Researcher: The site on this Microviridae nonstructural protein mixes oily side chains with acidic and polar ones across strands, helices and loops. How does a helical minibinder cover the oily parts without stranding polar groups away from water?

The target sequence is: MKYNMFSIYDEKAKAYLPPFILPETGMAIRTFSDCINSRDHQFSKHPQDYTLFKIANFNDDNGHIDQEHQPIGNGIEYKNPEQEQYDEPQT

The starting binder is: NDRINSEGETDSEAFARYSRIPARITWIIARGLAGEIPLSRGDWRRLLRRLKRYAADENTPPALKTMFDVLIVVVEGRLRQ

Predicted complex (target, then binder):
Amino acid sequence: MKYNMFSIYDEKAKAYLPPFILPETGMAIRTFSDCINSRDHQFSKHPQDYTLFKIANFNDDNGHIDQEHQPIGNGIEYKNPEQEQYDEPQT
Amino acid sequence: NDRINSEGETDSEAFARYSRIPARITWIIARGLAGEIPLSRGDWRRLLRRLKRYAADENTPPALKTMFDVLIVVVEGRLRQ
């Protein structure tokens, strides 16, 4: 089975966070978006500082890793517009 | 990295203590989500509890703490299904 490997680049630290593995890219996007929009997560404070990357494919049948290094999106792209619309209007 | 934590460890020593945990937990979560291993709701809750404990540990290196917070969101999402 082929799995996707991801990492999140932190612009302030100038470093990639430890990688994590999910079976689908859509799961990583949803997870990252949830982190960006959660007031309890570090990512929500400065979304522009975090970029989700796909960094490899891993095939568990043969142990092969196909390196990528493709930016999927910056945190600002996943900021929930509904919160802007549901919050009280700015005066 | 010369910073010393409350346990008397440098960041490198703290990272070594936790480095195996993130890889193992990430892999178990990925296989569970893929349906390659059967995880019960109890198993998912146990994983969540472990992740929260690691994320709350003041001695966890910041990069690992942030990664545990991401994995917490993954597991919470699974538990909502």
């Amino acid at each position: 089975m082929k799995y996707n490997m991801f990492s999140i680049y932190d612009e302030k630290a100038k470093a990639y966070l430890p990688p994590f593995i999910l079976p689908e890219t859509g799961m990583a996007i949803r997870t990252f978006s949830d982190c960006i929009n959660s007031r309890d997560h570090q990512f929500s404070k400065h979304p522009q500082d975090y970029t989700l990357f796909k960094i490899a494919n891993f095939n568990d049948d043969n142990g092969h890793i196909d390196q990528e290094h493709q930016p999927i999106g910056n945190g600002i792209e996943y900021k929930n517009p509904e919160q802007e619309q549901y919050d009280e209007p700015q005066t | 990295n010369d910073r010393i934590n409350s346990e008397g460890e440098t960041d490198s020593e703290a990272f070594a203590r936790y480095s195996r945990i993130p890889a193992r937990i990430t892999w178990i979560i990925a296989r569970g989500l893929a349906g390659e291993i059967p995880l019960s709701r109890g198993d998912w809750r146990r994983l969540l509890r472990r992740l929260k404990r690691y994320a709350a540990d003041e001695n966890t290196p910041p990069a690992l703490k942030t990664m545990f917070d991401v994995l917490i969101v993954v597991v919470e999402g699974r538990l909502r299904q």

Modeller: Its first and third helices face the site. All structures and binding effects here are computed estimates that experiments would have to confirm.

Researcher: In the binder's third helix, D69 lies against target H41, and V70 against target F20 and F43. What does D69H+V70A do?

Modeller: That variant is far less likely to bind, by the model, and has no reliable placement. Alanine may leave a gap beside the aromatic rings, but either edit could be responsible.

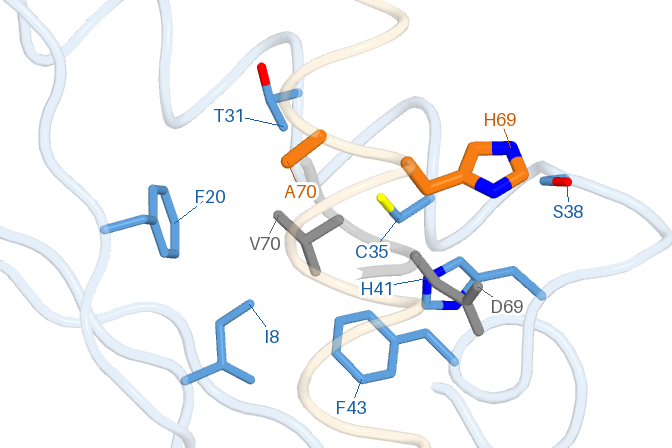
D69H+V70A near target F20, H41 and F43, with old side chains gray, new ones orange and target residues blue. In every panel, a dashed line is a polar contact in that particular model; only those that persist from model to model count as bonds in the text.

Researcher: A30, in the first helix, meets target Y3 and I21, while M67 in the third meets target P18. How about A30V+M67I?

Modeller: It is predicted to impair binding severely, leaving the binder's position uncertain. Both new residues branch close to the backbone, which can be awkward in a tightly fitted helix.

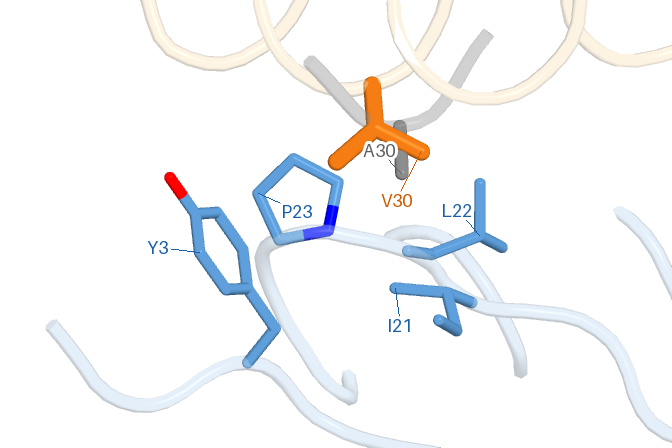
A30V beside target Y3, I21, L22 and P23.

Researcher: L64 also rests on target P18. And A30V+L64A?

Modeller: This too is much less likely to bind, by the model, with no dependable docking. Suspicion falls on the shared A30V, though shortening L64 could cost contact too.

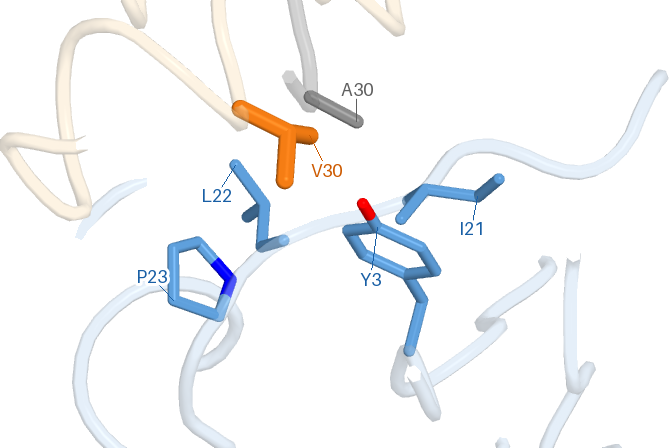
A30V with target Y3, I21, L22 and P23.

Researcher: T26 in the first helix touches target F20 and I21. What about T26V+M67K, which also changes that methionine by P18?

Modeller: The pair is predicted to diminish binding greatly, and no trustworthy complex emerges. Losing a hydroxyl or putting charge on an oily patch might each explain it. The starting design remains the current lead.

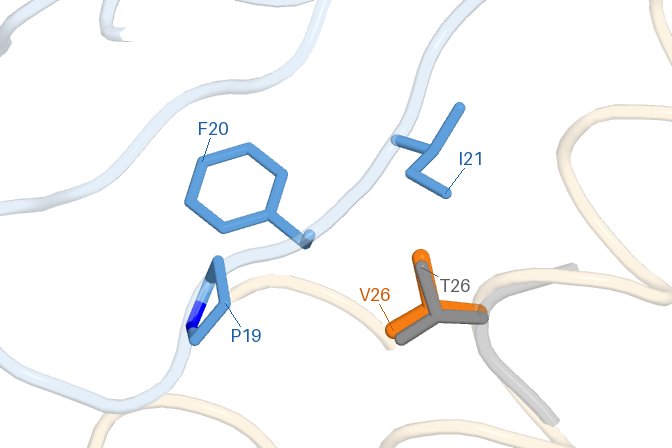
T26V near target P19, F20 and I21, with the variant laid onto the earlier design's pose.

Researcher: A63, in the third helix, only grazes target L17 and P18. What comes of A63R?

Modeller: Predicted binding is about unchanged, so the edit is not kept. Arginine lies along L17 and hydrogen-bonds to the backbone of target Y16, perhaps gaining only enough to pay for immobilizing a flexible chain.

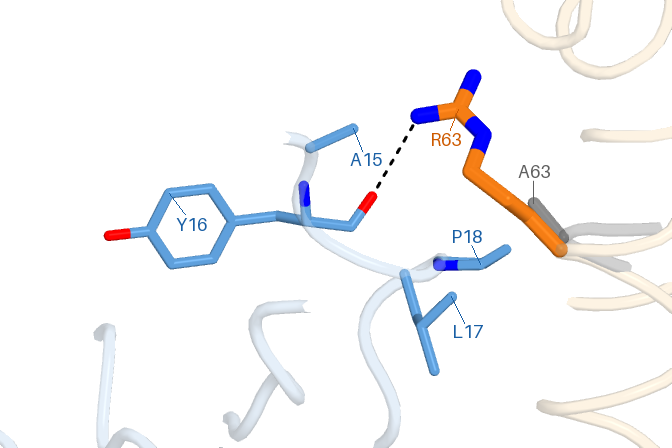
A63R beside target Y16, L17 and P18.

Researcher: The binder's loop residue E36 contacts target M1. Does E36R matter?

Modeller: The variant is about as likely to bind, by the model, and is set aside. Arginine keeps M1 and forms a salt bridge with target D60, but ion pairs exposed to water often add little.

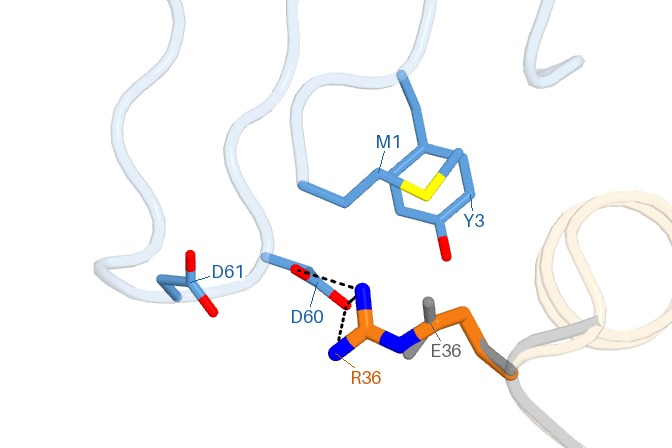
E36R near target M1, Y3, D60 and D61.

Researcher: Back at T26, against target F20 and I21, what does T26N do?

Modeller: It is predicted to improve binding and joins the current lead. Asparagine retains both neighbours and hydrogen-bonds to the I21 backbone, plausibly satisfying a polar group along that strand. Elsewhere, binder A63 settles against target P18, and binder R80 pairs with target D34.

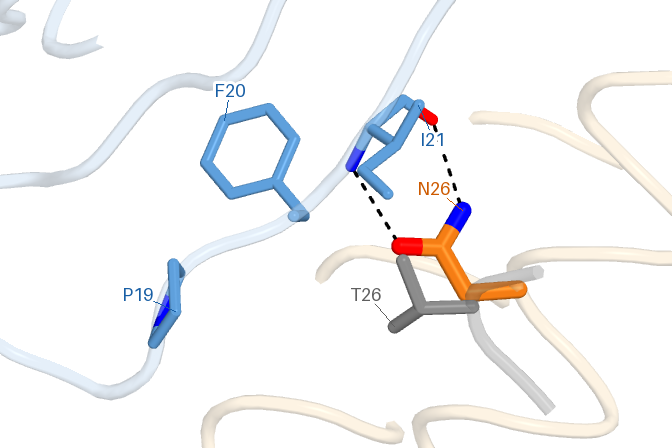
T26N alongside target P19, F20 and I21.

Researcher: D69 contacts target H41, and V74, further along that helix, contacts target L22 and T31. How does D69G+V74E fare?

Modeller: By the model, it is far less likely to bind. Glycine hardly reaches H41, while glutamate stays against L22 and hydrogen-bonds to T31. That bond may not repay placing a charge beside leucine, and glycine may loosen the helix.

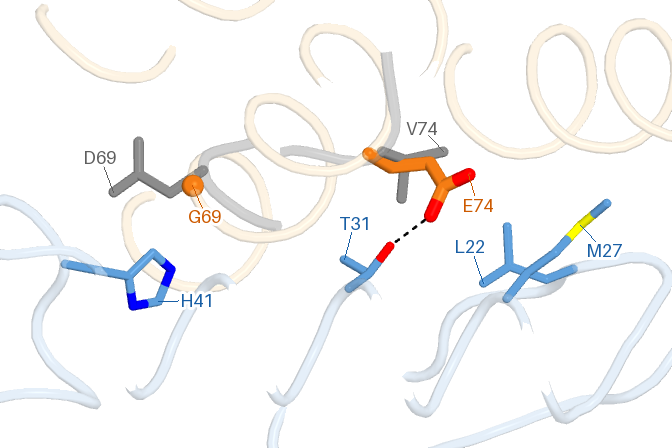
D69G+V74E with target L22, M27, T31 and H41.

Researcher: Take V74A+R80L, changing that same valine and the arginine paired with target D34.

Modeller: Together they are predicted to impair binding sharply. Alanine loses L22 and only brushes T31, and leucine finds no lasting partner. Either the lost nonpolar contact or the lost salt bridge could account for it.

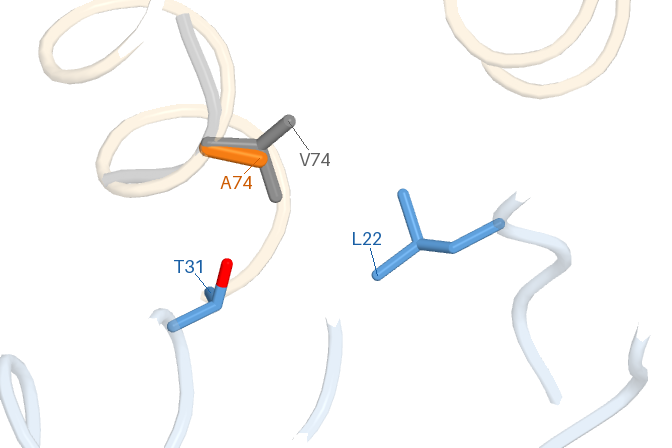
V74A near target L22 and T31.

Researcher: What about E36R+V74I, at the residues touching target M1 and target L22 and T31, respectively?

Modeller: This variant is predicted to boost binding, and both edits are carried forward. Arginine again bridges to target D60, and isoleucine keeps the valine's partners, although the binder's A63–P18 and V70–F20 contacts fade. Since E36R alone made little difference earlier, a fuller fit from isoleucine is plausible, but V74I is never seen alone.

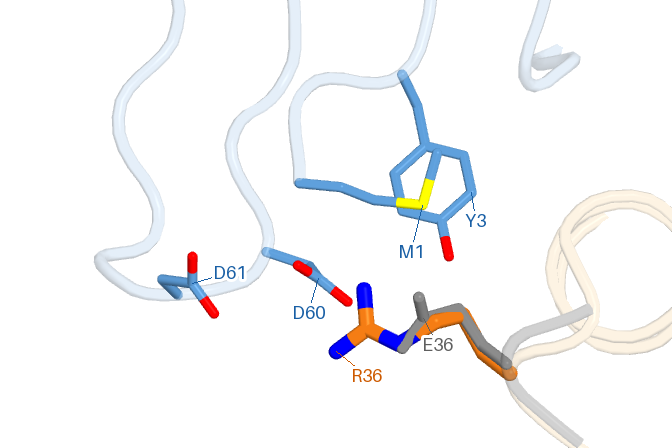
E36R beside target M1, Y3, D60 and D61.

Researcher: N26 touches target F20 and bonds to the I21 backbone, while A63 skims target P18. And N26Y+A63T?

Modeller: A large drop: the pair is predicted to diminish binding. Threonine gains firmer contact with P18 and tyrosine keeps F20, but the backbone hydrogen bond disappears, which is the likelier cost.

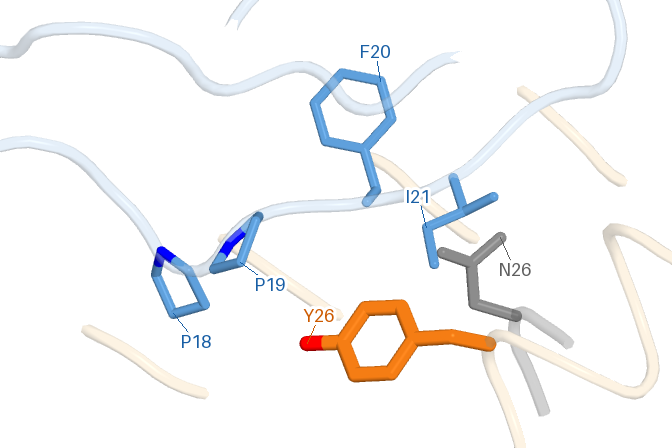
N26Y with target P18, P19, F20 and I21.

Researcher: A30 sits against target Y3 and I21, and V73, in the third helix, against target T31, D34 and C35. What happens with A30F+V73D?

Modeller: The variant is much less likely to bind, by the model, and its arrangement is unresolved. The ring may not fit, and aspartate could repel D34.

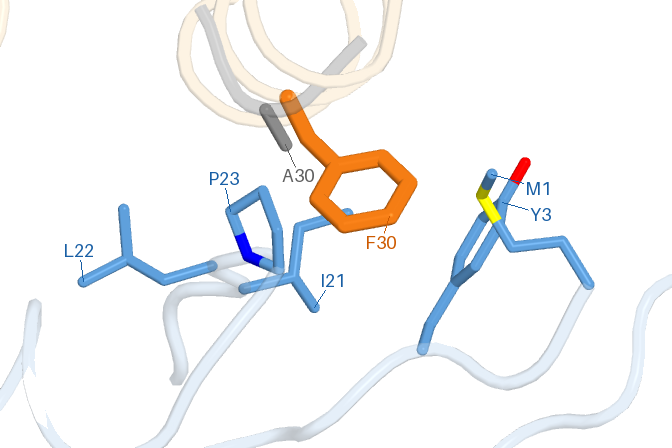
A30F among target M1, Y3, I21, L22 and P23.

Researcher: Binder R31 lightly touches target Y3. How about N26H+R31L, which also replaces the asparagine bonded to target I21?

Modeller: It is predicted to impair binding heavily. Without a credible complex, contacts cannot explain why, though histidine may not reproduce asparagine's bonding geometry.

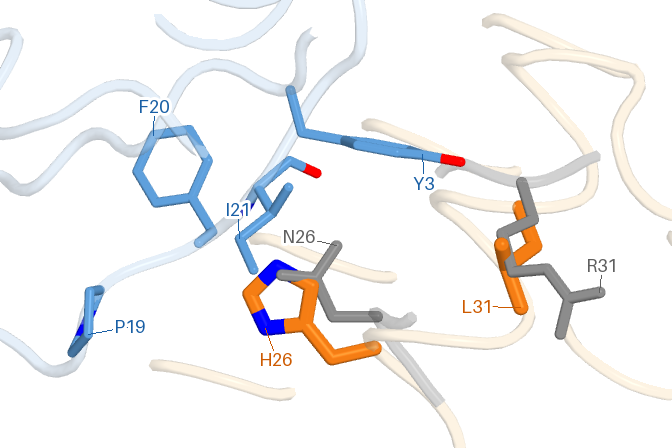
N26H+R31L near target Y3, P19, F20 and I21.

Researcher: L33, in the first helix, covers target P23 and M27, and D69 now just brushes target H41. What does L33H+D69E give?

Modeller: A variant far less likely to bind, by the model. Histidine keeps both partners and glutamate reaches H41 better, so the contacts don't explain the loss. A polar ring may suit proline and methionine poorly.

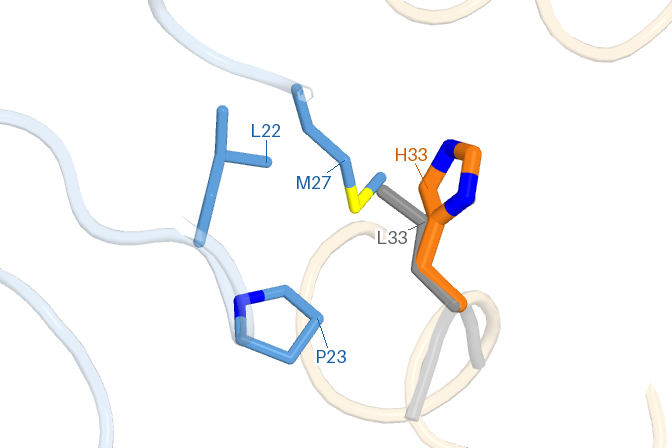
L33H against target L22, P23 and M27.

Researcher: And A30M by itself, where alanine meets target Y3 and I21?

Modeller: This single edit is predicted to diminish binding greatly. Methionine adds target L22 and P23, and binder T66 gains target L17. However, binder W27 loses target F58 and D60, and binder A34 loses Y3. Extra bulk probably shifts the helix, consistent with the valine and phenylalanine variants here.

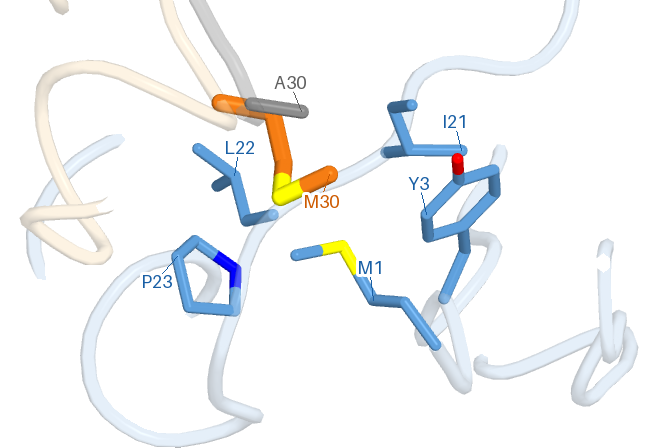
A30M among target M1, Y3, I21, L22 and P23.

Researcher: The binder's W27 spans target Y3, I21, F58 and D60, whereas its E76 has no regular partner. What about W27L+E76K?

Modeller: It is more likely to bind, by the model, and becomes the current lead. Leucine only grazes I21, F58 and D60, and lysine remains unpartnered. Binder R31 now forms a salt bridge with D60 and binder V70 regains target F20, though binder A34 loses Y3. Removing tryptophan may make room for R31, or added positive charge may suit this acidic target.

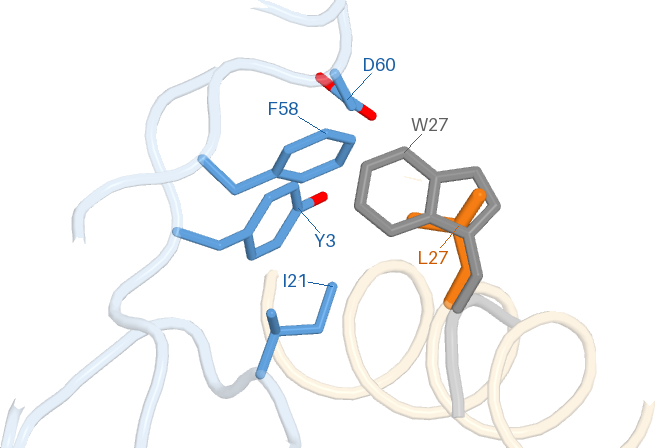
W27L beside target Y3, I21, F58 and D60.

Researcher: Binder P22, in the first helix, makes no lasting contact, and A63 skims target P18. How does P22F+A63R do?

Modeller: The pair is predicted to improve binding, so both stay. Phenylalanine meets target F20 and arginine lies along target L17. Binder L64 gains P18 and M67 gains L17, while V70 loses F20 and V73 loses target T31. A63R was neutral in an earlier background, so the aromatic contact or removal of a helical proline may matter more, but neither is isolated.

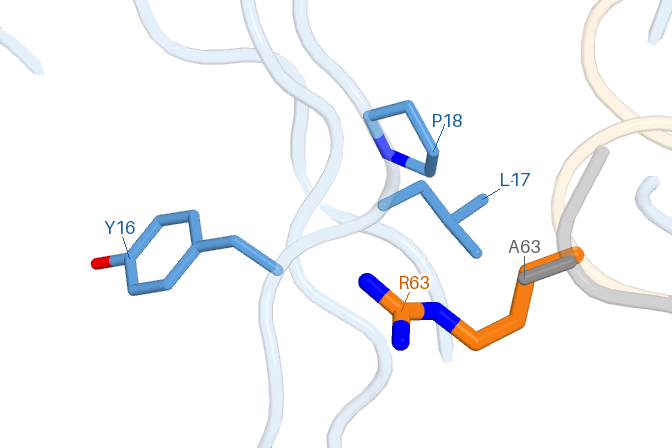
A63R near target Y16, L17 and P18.

Researcher: Binder D11 has no steady partner, and V73 touches target D34 and C35. What of D11E+V73T?

Modeller: Predicted binding hardly moves, and the current lead stands. Glutamate stays unengaged, and threonine keeps C35 but loses D34. Its valine-like shape may be enough there.

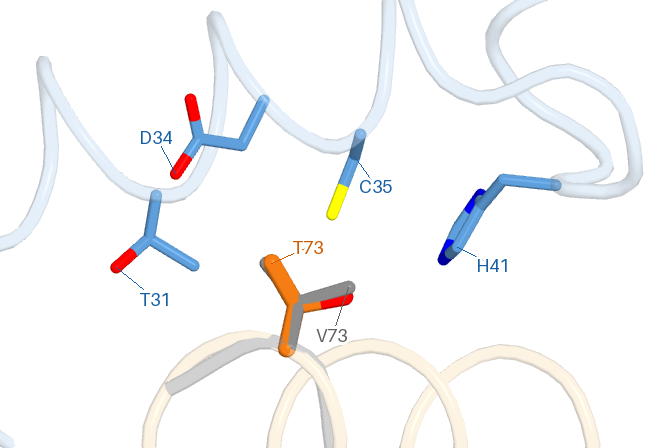
V73T with target T31, D34, C35 and H41.

Researcher: Which design comes out best overall?

Modeller: The one carrying P22F+T26N+W27L+E36R+A63R+V74I+E76K. By the model, it is far more likely to bind than the start, and its interface is confidently predicted.

Its sequence is: NDRINSEGETDSEAFARYSRIFARINLIIARGLAGRIPLSRGDWRRLLRRLKRYAADENTPPRLKTMFDVLIVIVKGRLRQ

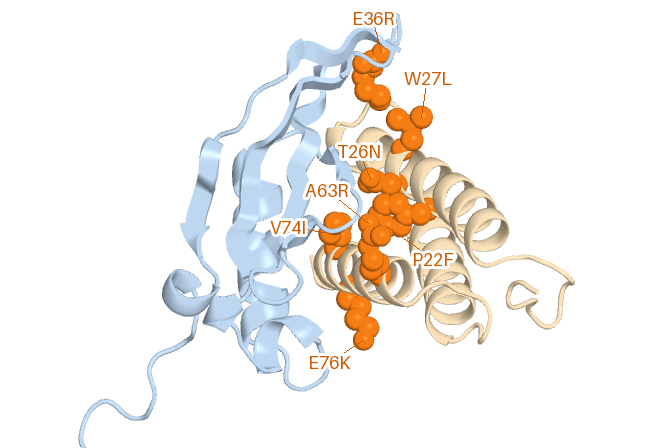
The final complex, with the target pale blue, the binder pale orange and side chains that differ from the start as orange spheres.

Researcher: So what does this target want from a binder?

Modeller: The predictions favor a first helix fitted closely to the target's F20–P23 stretch. The clearest evidence is for asparagine at binder position 26, bonding to the I21 backbone, and small alanine at 30, against Y3 and I21. Around them, binder F22 covers target F20, L33 covers P23 and M27, and R31 pairs with D60.

On the third helix, they favor nonpolar side chains: binder L64 and M67 around target P18, V70 against F43, and I74 against L22 and T31. Binder T66 adds a hydrogen bond to target Q42, and position 73 appears to accept valine or threonine. These preferences are less certain, resting on paired edits or modelled contacts.

They argue against bulk at 30 and, more tentatively, against rings at 26, shrinking the nonpolar residues, or putting polar and charged groups on the oily patches. Extra contacts alone do not guarantee better predicted binding.